User: A tyrosine on a helix, with aliphatic side chains nearby, marks this site on an addiction module antitoxin from the Microgenomates group. My binder is an antibody Fv.

Target: MKLNISRSAQKDLDRIENEVVLRISTKIYQLPQNPYPAGSQKLGGNKGYRIRISKYRVIYTIDKAGKLITITKVGHRKEVYR

Starting Fv: VH: EVQLVESGAEVKKPGSSVKVSCMASGGTLDGYAVSWVRQAPGQGLEWMGGIIPVPGVKNYAQKFQGRVTITADASTSTVYMELSSLRSEDTAVYYCARHISIKGGFSGKIGMEVWGQGTTVTVSS VL: QSALTQPASLSGSPGQSITISCSGSSSDIGDDSYVSWYQQHPGKAPKLIIYDVSKRPSGVSDRLSGSKSGTTASLTISGLQAEDEADYYCSSGLNWSDTVFGGGTKLTVL

Co-folded model of the target and the binder:
């Protein structure tokens, strides 16, 4: 599957400390090979999926027809809204 | 400042394999993606695949799937590309290239900023 | 072959401006696609001259500029000089693992 990091998610990632963002990026780049990793959670209302990395959440969508995963938001758990 | 130094030229017979190395000096590969790009004589650039050396996340162009293997040795800051079942049309210059930092371009797609000098591989009987 | 279409050759006179096009499908050049441009002189490795559509790496002349509209990216070189004579390649992708190149454009400065 292809991986798209949206412009909004890229801005989110740019604000995160280097050590943490490397851990987040490792999980993000594994999604094309494992779209539903352990601990992934489907969000309601076709809003996609969420994975947890430490205190951070990654929100992503899966377009199976286009074989595309899009990272839509990355944020601290207190700041990530549904 | 960071330089990518590739292994020397190779002459190979059809059906054999070649393994090209790419070592970073004066810098690191941590937090970067590294791609392999080849160029046949008189032809354009062709992306073959790449790797983020830690934790070893890799992807290959569909054309090379099954023939190319890309690996990394973090202890020596070296990336390797092995191409098997060589044919005469695999005669090319093989470049390694380090993308702009994952942090600065997160996806590594924003550009191949640092290039090796190229390794000429000649496949002839 | 190449997913991105470039003119095979272009020419211009010293001091003029020239624009090299790079066209693809919406899946190859879309809203979220990252376009880069590379300059390659004979016998040399490619050099990154534009990334993320329009950004210049440090040390690249402001005579070089990039843009994207729809599914077409463009590289413009103003004030053409002899050293601009080279091959130029566009590339596009959503990330480092999804990279395609154009067929290349040979630029001649007459």
């Amino acid at each position: 599957m292809k991986l798209n990091i949206s412009r909004s998610a890229q801005k989110d990632l740019d604000r995160i400390e280097n050590e943490v963002v490397l851990r987040i990026s490792t999980k993000i780049y594994q999604l094309p090979q494992n779209p539903y990793p352990a601990g992934s959670q489907k969000l309601g209302g076709n809003k996609g999926y969420r994975i947890r990395i430490s205190k951070y959440r990654v929100i992503y969508t899966i377009d199976k027809a286009g074989k595309l995963i899009t990272i839509t938001k990355v944020g601290h758990r207190k700041e990530v809204y549904r | 400042e960071v330089q990518l130094v590739e292994s020397g030229a190779e002459v190979k017979k059809p059906g054999s394999s070649v393994k090209v190395s790419c070592m970073a000096s004066g810098g690191t590969l941590d937090g970067y993606a590294v791609s392999w790009v080849r160029q046949a004589p008189g032809q354009g650039l062709e992306w073959m695949g790449g790797i983020i050396p830690v934790p070893g996340v890799k992807n290959y162009a569909q054309k090379f799937q099954g023939r190319v293997t890309i690996t990394a040795d973090a202890s020596t800051s070296t990336v390797y590309m092995e191409l098997s079942s060589l044919r005469s049309e695999d005669t090319a210059v093989y470049y390694c290239a380090r993308h702009i930092s994952i942090k600065g371009g997160f996806s590594g797609k924003i550009g191949m900023e640092v290039w090796g000098q190229g390794t000429t591989v000649t496949v002839s009987s | 072959q190449s997913a991105l279409t470039q003119p095979a050759s272009l020419s211009g006179s010293p001091g003029q401006s020239i624009t090299i096009s790079c066209s693809g499908s919406s899946s190859d050049i879309g809203d979220d696609s990252y376009v880069s441009w590379y300059q390659q002189h004979p016998g040399k490795a490619p050099k990154l001259i534009i990334y993320d559509v329009s950004k210049r790496p440090s040390g690249v002349s402001d005579r070089l500029s990039g843009s994207k509209s729809g599914t077409t990216a463009s590289l413009t070189i103003s004030g053409l000089q002899a050293e601009d004579e080279a091959d130029y390649y566009c590339s596009s992708g959503l990330n480092w693992s999804d990279t395609v190149f154009g067929g290349g454009t040979k630029l001649t400065v007459l």

How do they meet?

Expert: Every structure and outcome here is a computed prediction, with no experiment behind it. Numbering is sequential along each chain; HC and LC mark the binder's heavy and light chains, and unmarked residues are the target's.

That tyrosine, Tyr29, touches HC Ile52, HC Phe106, LC Asn95 and LC Trp96. The LC also lies along target Leu3 and Asn4 and reaches Arg7. Each variant is compared with the parent, the best design so far.

User: How does swapping HC phenylalanine 106 to leucine and LC aspartate 52 to isoleucine change binding?

Expert: It erodes predicted binding. HC Phe106 nestled among target Ile5, Leu13, Ser25, Ile28 and Tyr29, and LC Asp52 formed a salt bridge with Arg7, which isoleucine cannot do. The variant has no reliable placement, so its contacts are unknown.

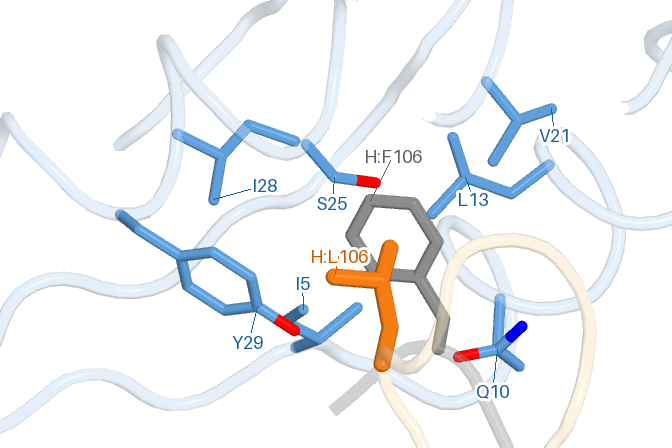
HC phenylalanine 106 to leucine, old side chain gray and new orange, with target residues including Ile5, Leu13 and Tyr29 in blue. Only one of the repeated predictions is pictured each time, with dashes for its possible hydrogen bonds; the text goes by what most predictions agree on, which may be fewer bonds.

User: Does HC serine 107 to glutamate, with LC serine 33 to aspartate, improve binding?

Expert: No, predicted binding worsens. HC Ser107 only grazed target Gln10, and LC Ser33 grazed Arg7. The added negative charges may be hard to accommodate, but the new pose is too uncertain to tell.

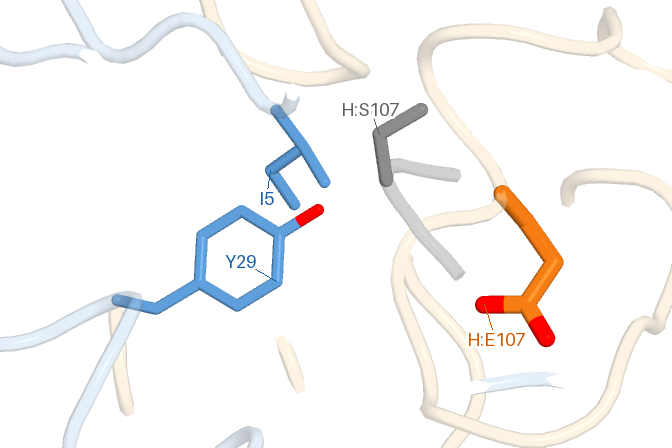
HC serine 107 to glutamate, overlaid on the parent's pose, with target Ile5 and Tyr29.

User: True or false: HC glycine 31 to phenylalanine plus LC aspartate 32 to glutamine strengthens binding.

Expert: False; modelled binding is essentially unchanged, so the parent stays. HC Phe31 rests against target Leu22, but LC Gln32 touches Asn4 without the old hydrogen bond, and LC Asn95 leaves Tyr29. Gain and loss may cancel.

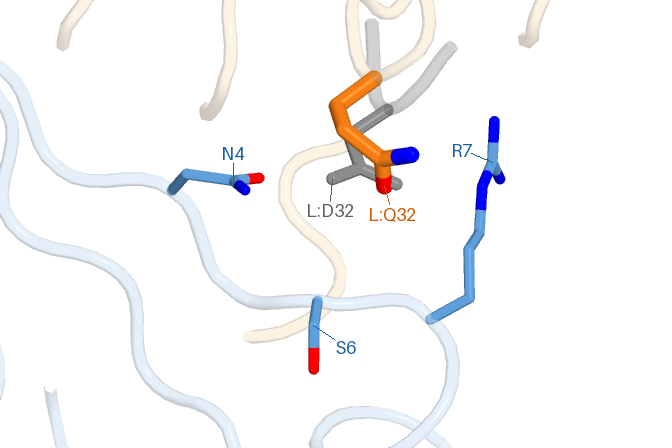
LC aspartate 32 to glutamine, with target Asn4, Ser6 and Arg7.

User: What do HC valine 57 to isoleucine and HC glycine 105 to aspartate do?

Expert: They leave predicted binding about as is, and neither is kept. HC Ile57 meets target Thr26 and Tyr29, where valine only brushed Tyr29. HC Asp105 gains a hydrogen bond to Gln10 but sits near Asp14, whose repulsion may offset the gains.

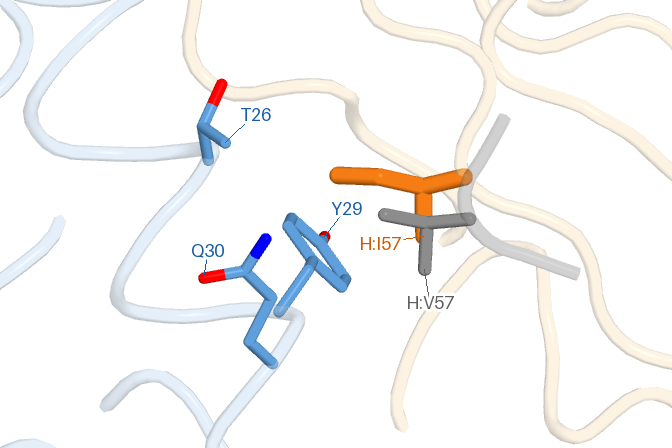
HC valine 57 to isoleucine, with target Thr26, Tyr29 and Gln30.

User: Do HC proline 55 to leucine and HC isoleucine 102 to leucine help?

Expert: Yes, predicted binding improves, and this becomes the parent. HC Pro55 touched only target Thr26; leucine also covers Leu22 and Ser25. HC Leu102 newly reaches Gln10, and HC Val54 meets Leu22. Broader nonpolar coverage plausibly outweighs the lost contacts of HC Lys103 with Asn18 and LC Asn95 with Tyr29, though neither swap can take sole credit.

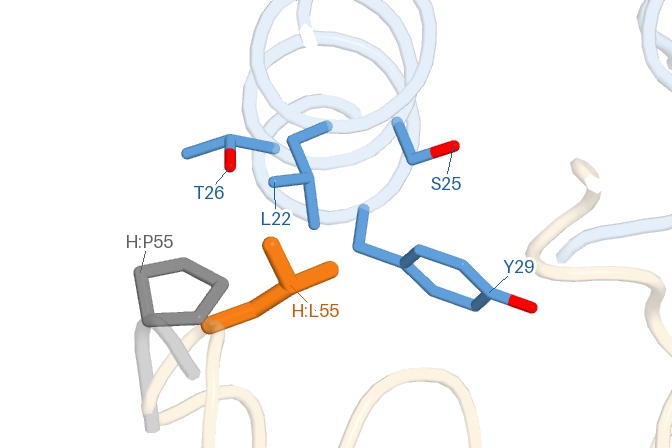
HC proline 55 to leucine, the old binder overlaid on the new pose, with target Leu22, Ser25 and Thr26.

User: True or false: HC isoleucine 52 to valine, LC serine 33 to proline and LC aspartate 52 to threonine strengthen binding.

Expert: False; computed binding gets weaker. The shorter HC Val52 loses target Tyr29, both LC positions lose Arg7, and the pose shifts. New hydrogen bonds from HC Ser107 to Asp14 and LC Tyr34 to Gln10 apparently cannot replace the packing and salt bridge.

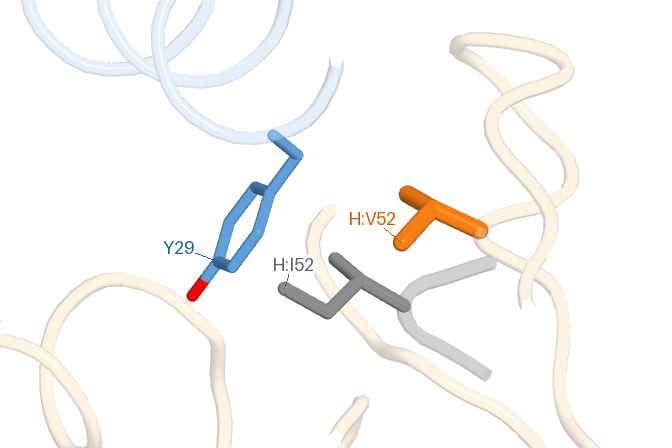
HC isoleucine 52 to valine, with target Tyr29.

User: Briefly, how do LC aspartate 32 to lysine and LC serine 33 to arginine affect binding?

Expert: They are predicted to erode it. LC Lys32 still touches target Asn4 but loses the hydrogen bond, and LC Arg33 lies near Lys2 where serine skimmed Arg7. Positive charge probably suits this already basic stretch poorly.

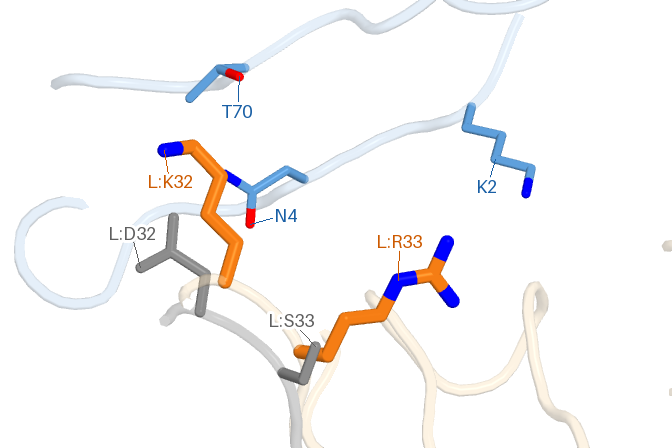
LC aspartate 32 to lysine and LC serine 33 to arginine, with target Lys2, Asn4 and Thr70.

User: Does HC glycine 108 to aspartate, with LC tyrosine 34 to phenylalanine, improve binding?

Expert: No, modelled binding is worse. LC Phe34 keeps the contact with target Arg7. HC Gly108 hardly met Tyr29, while aspartate presses against Gln10 close to Asp14, making charge repulsion a plausible cause.

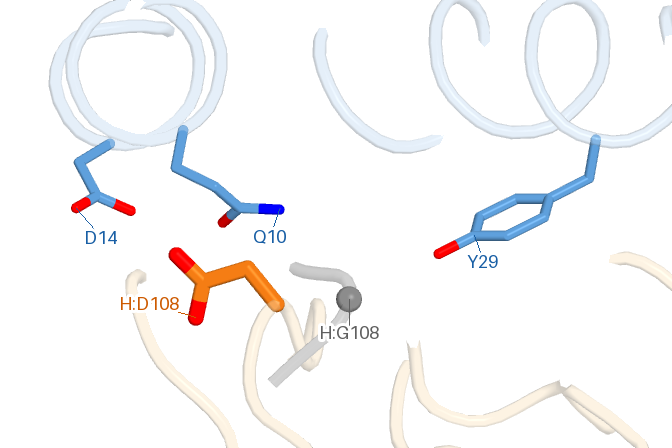
HC glycine 108 to aspartate, with target Gln10, Asp14 and Tyr29.

User: True or false: HC glycine 31 to asparagine plus HC serine 107 to threonine strengthens binding.

Expert: True, predicted binding improves, and both swaps carry forward. Where serine made only glancing contact, HC Thr107 packs against and hydrogen-bonds to target Gln10, with a backbone hydrogen bond to Tyr29. HC Lys109 also reaches Gln10. Threonine keeps a hydroxyl and adds a methyl, which may seat the loop better. HC position 31 makes no lasting contact either way, though it could act indirectly.

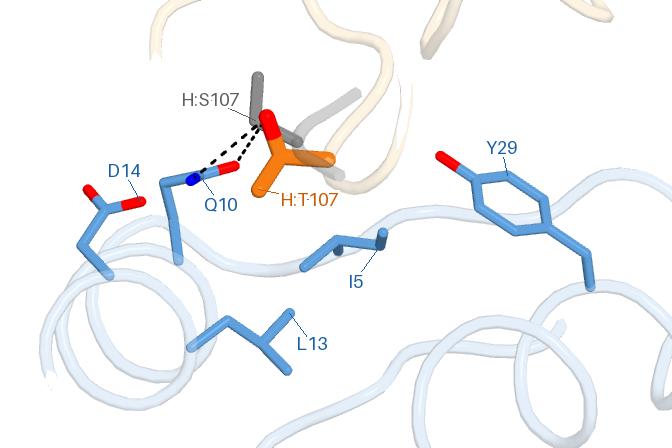
HC serine 107 to threonine, with target Ile5, Gln10 and Tyr29.

User: What happens with HC phenylalanine 106 to serine and LC aspartate 52 to glycine?

Expert: Predicted binding falls sharply. In this parent HC Phe106 lies against target Val21, Leu22 and Ser25; serine merely brushes Gln10 and Asp14. LC Gly52 loses the Arg7 salt bridge, and the pose shifts, probably because a hydrophobic anchor and a charge pair vanish together.

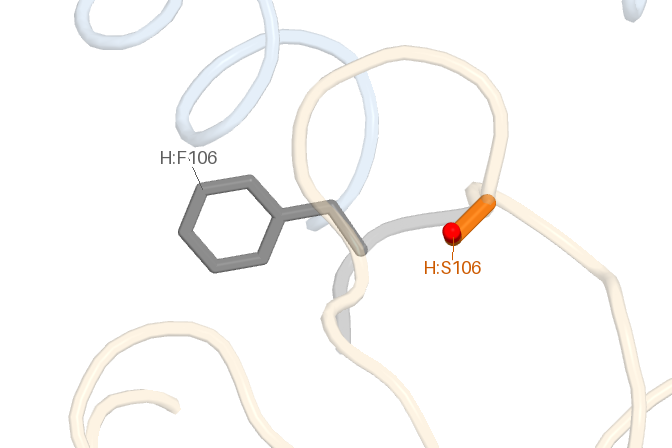
HC phenylalanine 106 to serine, the old binder overlaid on the new pose.

User: Do HC leucine 55 to asparagine and HC phenylalanine 106 to glutamate improve binding?

Expert: No, they worsen computed binding. HC Asn55 trades packing with target Leu22 and Ser25 for a hydrogen bond to Thr26, and HC Glu106 keeps none of the ring's contacts. Polar side chains seem a poor match for this greasy patch.

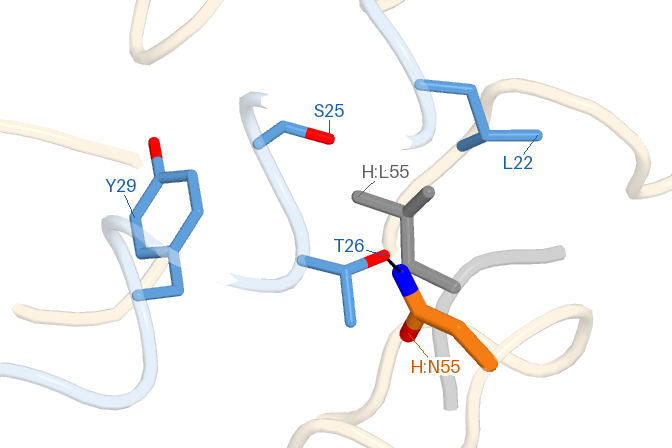
HC leucine 55 to asparagine, with target Leu22, Ser25 and Thr26.

User: True or false: HC isoleucine 52 to valine plus HC phenylalanine 106 to leucine strengthens binding.

Expert: False; predicted binding hardly changes, and the parent stays. HC Val52 loses target Tyr29, but HC Leu106 fits against Leu13, Val21, Ser25 and Tyr29, so nonpolar bulk may suffice without a ring. Both swaps appeared in weaker variants that also replaced LC Asp52, which casts suspicion on that loss, although the parents differed.

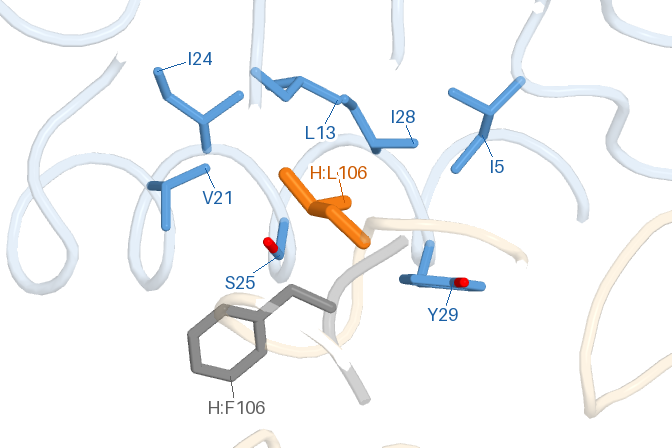
HC phenylalanine 106 to leucine, with target Leu13, Val21, Ser25 and Tyr29.

User: How do HC leucine 55 to glutamate and HC threonine 107 to phenylalanine change binding?

Expert: They erode modelled binding. HC Glu55 keeps target Leu22 and bonds to Thr26 but loses Ser25. HC Phe107 gives up threonine's hydrogen bonds to lie against Ile5, Leu13, Val21 and Ser25, while HC Phe106 loses Val21. The neighboring rings may compete for one patch.

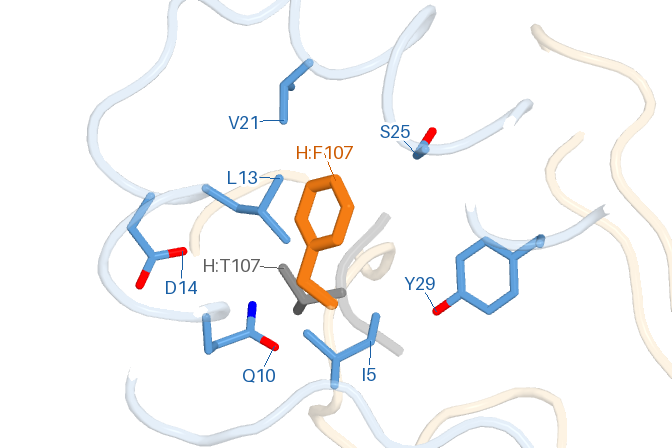
HC threonine 107 to phenylalanine, with target Ile5, Leu13, Val21 and Ser25.

User: Do HC leucine 55 to tyrosine, HC lysine 103 to tyrosine and HC glycine 108 to glutamine help?

Expert: No, predicted binding is far worse. HC Tyr55 keeps leucine's contacts, HC Tyr103 touches target Asp14 without lysine's hydrogen bond to its backbone, and HC Gln108 reaches Ile5. HC Phe106 loses its bond to Tyr29, and packing around Gln10 loosens, suggesting that added bulk unseats the loop.

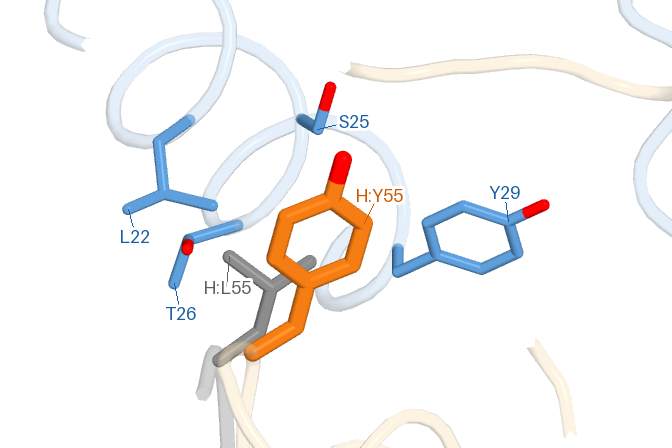
HC leucine 55 to tyrosine, with target Leu22, Ser25 and Thr26.

User: True or false: HC glycine 105 to serine, LC serine 27 to aspartate and LC aspartate 32 to glycine strengthen binding.

Expert: False; binding is expected to weaken. HC Ser105 gains a hydrogen bond to target Asp14, and LC Asp27 preserves a backbone bond to Lys2. LC Gly32 loses both packing and bonding with Asn4, which may be the main cost.

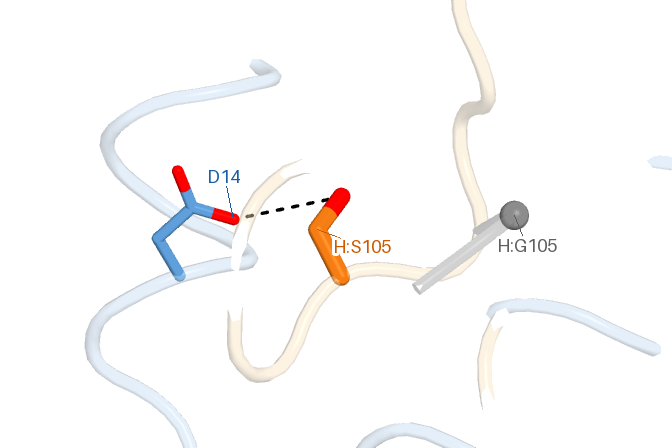
HC glycine 105 to serine, the old binder overlaid on the new pose, with target Asp14.

User: What is the effect of HC threonine 107 to leucine with LC leucine 94 to aspartate?

Expert: Computed binding drops steeply. HC Leu107 lacks threonine's hydroxyl and loses target Gln10. LC Leu94 lay along Lys2, Leu3 and Asn4, whereas aspartate scarcely reaches Asn4. New backbone hydrogen bonds between the LC and Arg7 apparently cannot repay losses on both chains.

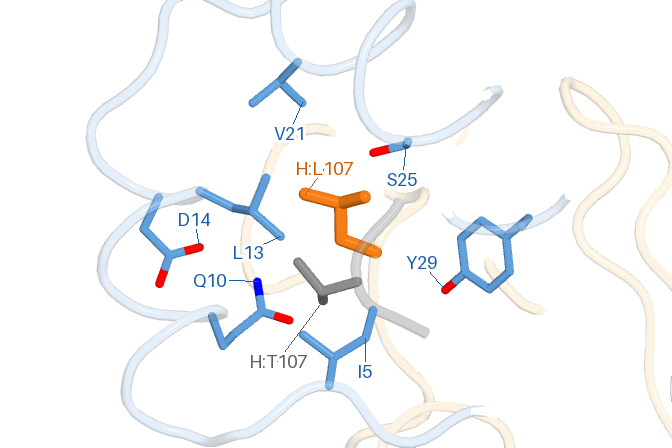
HC threonine 107 to leucine, with target Gln10, Ser25 and Tyr29.

User: Do HC glycine 56 to aspartate, HC lysine 58 to alanine and HC serine 101 to glycine improve binding?

Expert: Yes, predicted binding improves, making this the parent. None of these positions held the target before, and now only HC Ala58 skims Gln33, so their own contacts do not explain it. The effect may be indirect: HC Val57 gains Thr26 and Gln30, and HC Asn59 bonds to Gln33, although some contacts with Tyr29 and Val21 lapse.

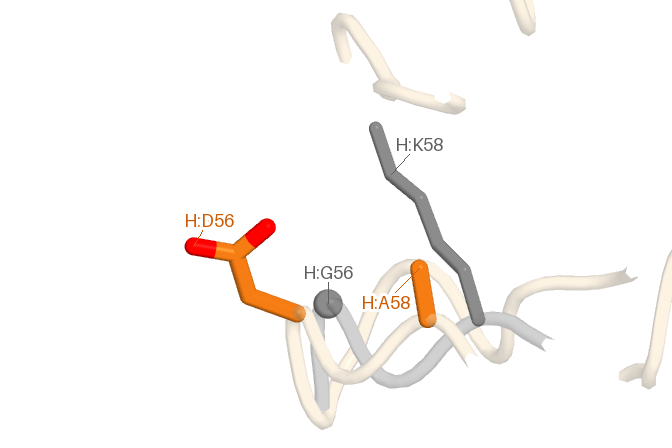
HC lysine 58 to alanine and HC glycine 56 to aspartate.

User: Which design is best overall?

Expert: That variant: VH: EVQLVESGAEVKKPGSSVKVSCMASGGTLDNYAVSWVRQAPGQGLEWMGGIIPVLDVANYAQKFQGRVTITADASTSTVYMELSSLRSEDTAVYYCARHIGLKGGFTGKIGMEVWGQGTTVTVSS VL: QSALTQPASLSGSPGQSITISCSGSSSDIGDDSYVSWYQQHPGKAPKLIIYDVSKRPSGVSDRLSGSKSGTTASLTISGLQAEDEADYYCSSGLNWSDTVFGGGTKLTVL

It carries HC Asn31, HC Leu55, HC Asp56, HC Ala58, HC Gly101, HC Leu102 and HC Thr107, with the LC unchanged. Its predicted binding is far better than the start's, with moderate confidence in the modelled interface.

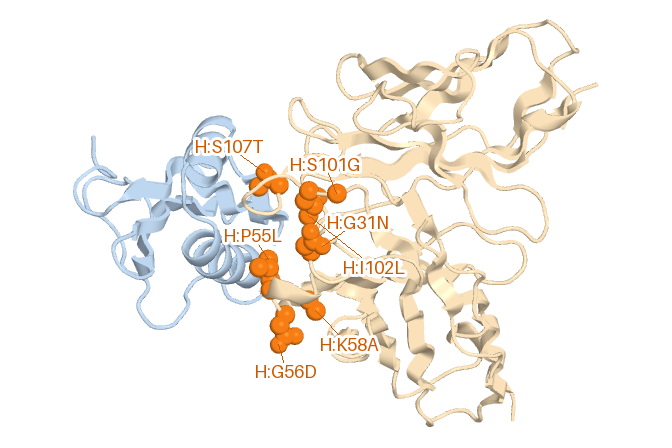
The final complex, target pale blue and binder pale orange, with side chains that differ from the start as orange spheres.

User: What does this target want from a binder?

Expert: The predictions favor nonpolar cover along the target helix from Leu22 to Tyr29, supplied by HC Val54, HC Leu55, HC Val57, LC Trp96 and phenylalanine, or perhaps leucine, at HC 106. They favor threonine at HC 107 beside Gln10, and a hydrogen bond from HC Asn59 to Gln33. Toward the target's N-terminus, they favor keeping LC Leu94 against Leu3, LC Asp32 bonded to Asn4, and LC Asp52, although its salt bridge to Arg7 is not among the final contacts.

Because the swaps came in groups, the cautions are inferences. Avoid small or charged residues at HC 106, polar replacements at HC 55, large side chains at HC 107 and HC 108, acidic groups beside target Asp14, and basic ones beside target Lys2.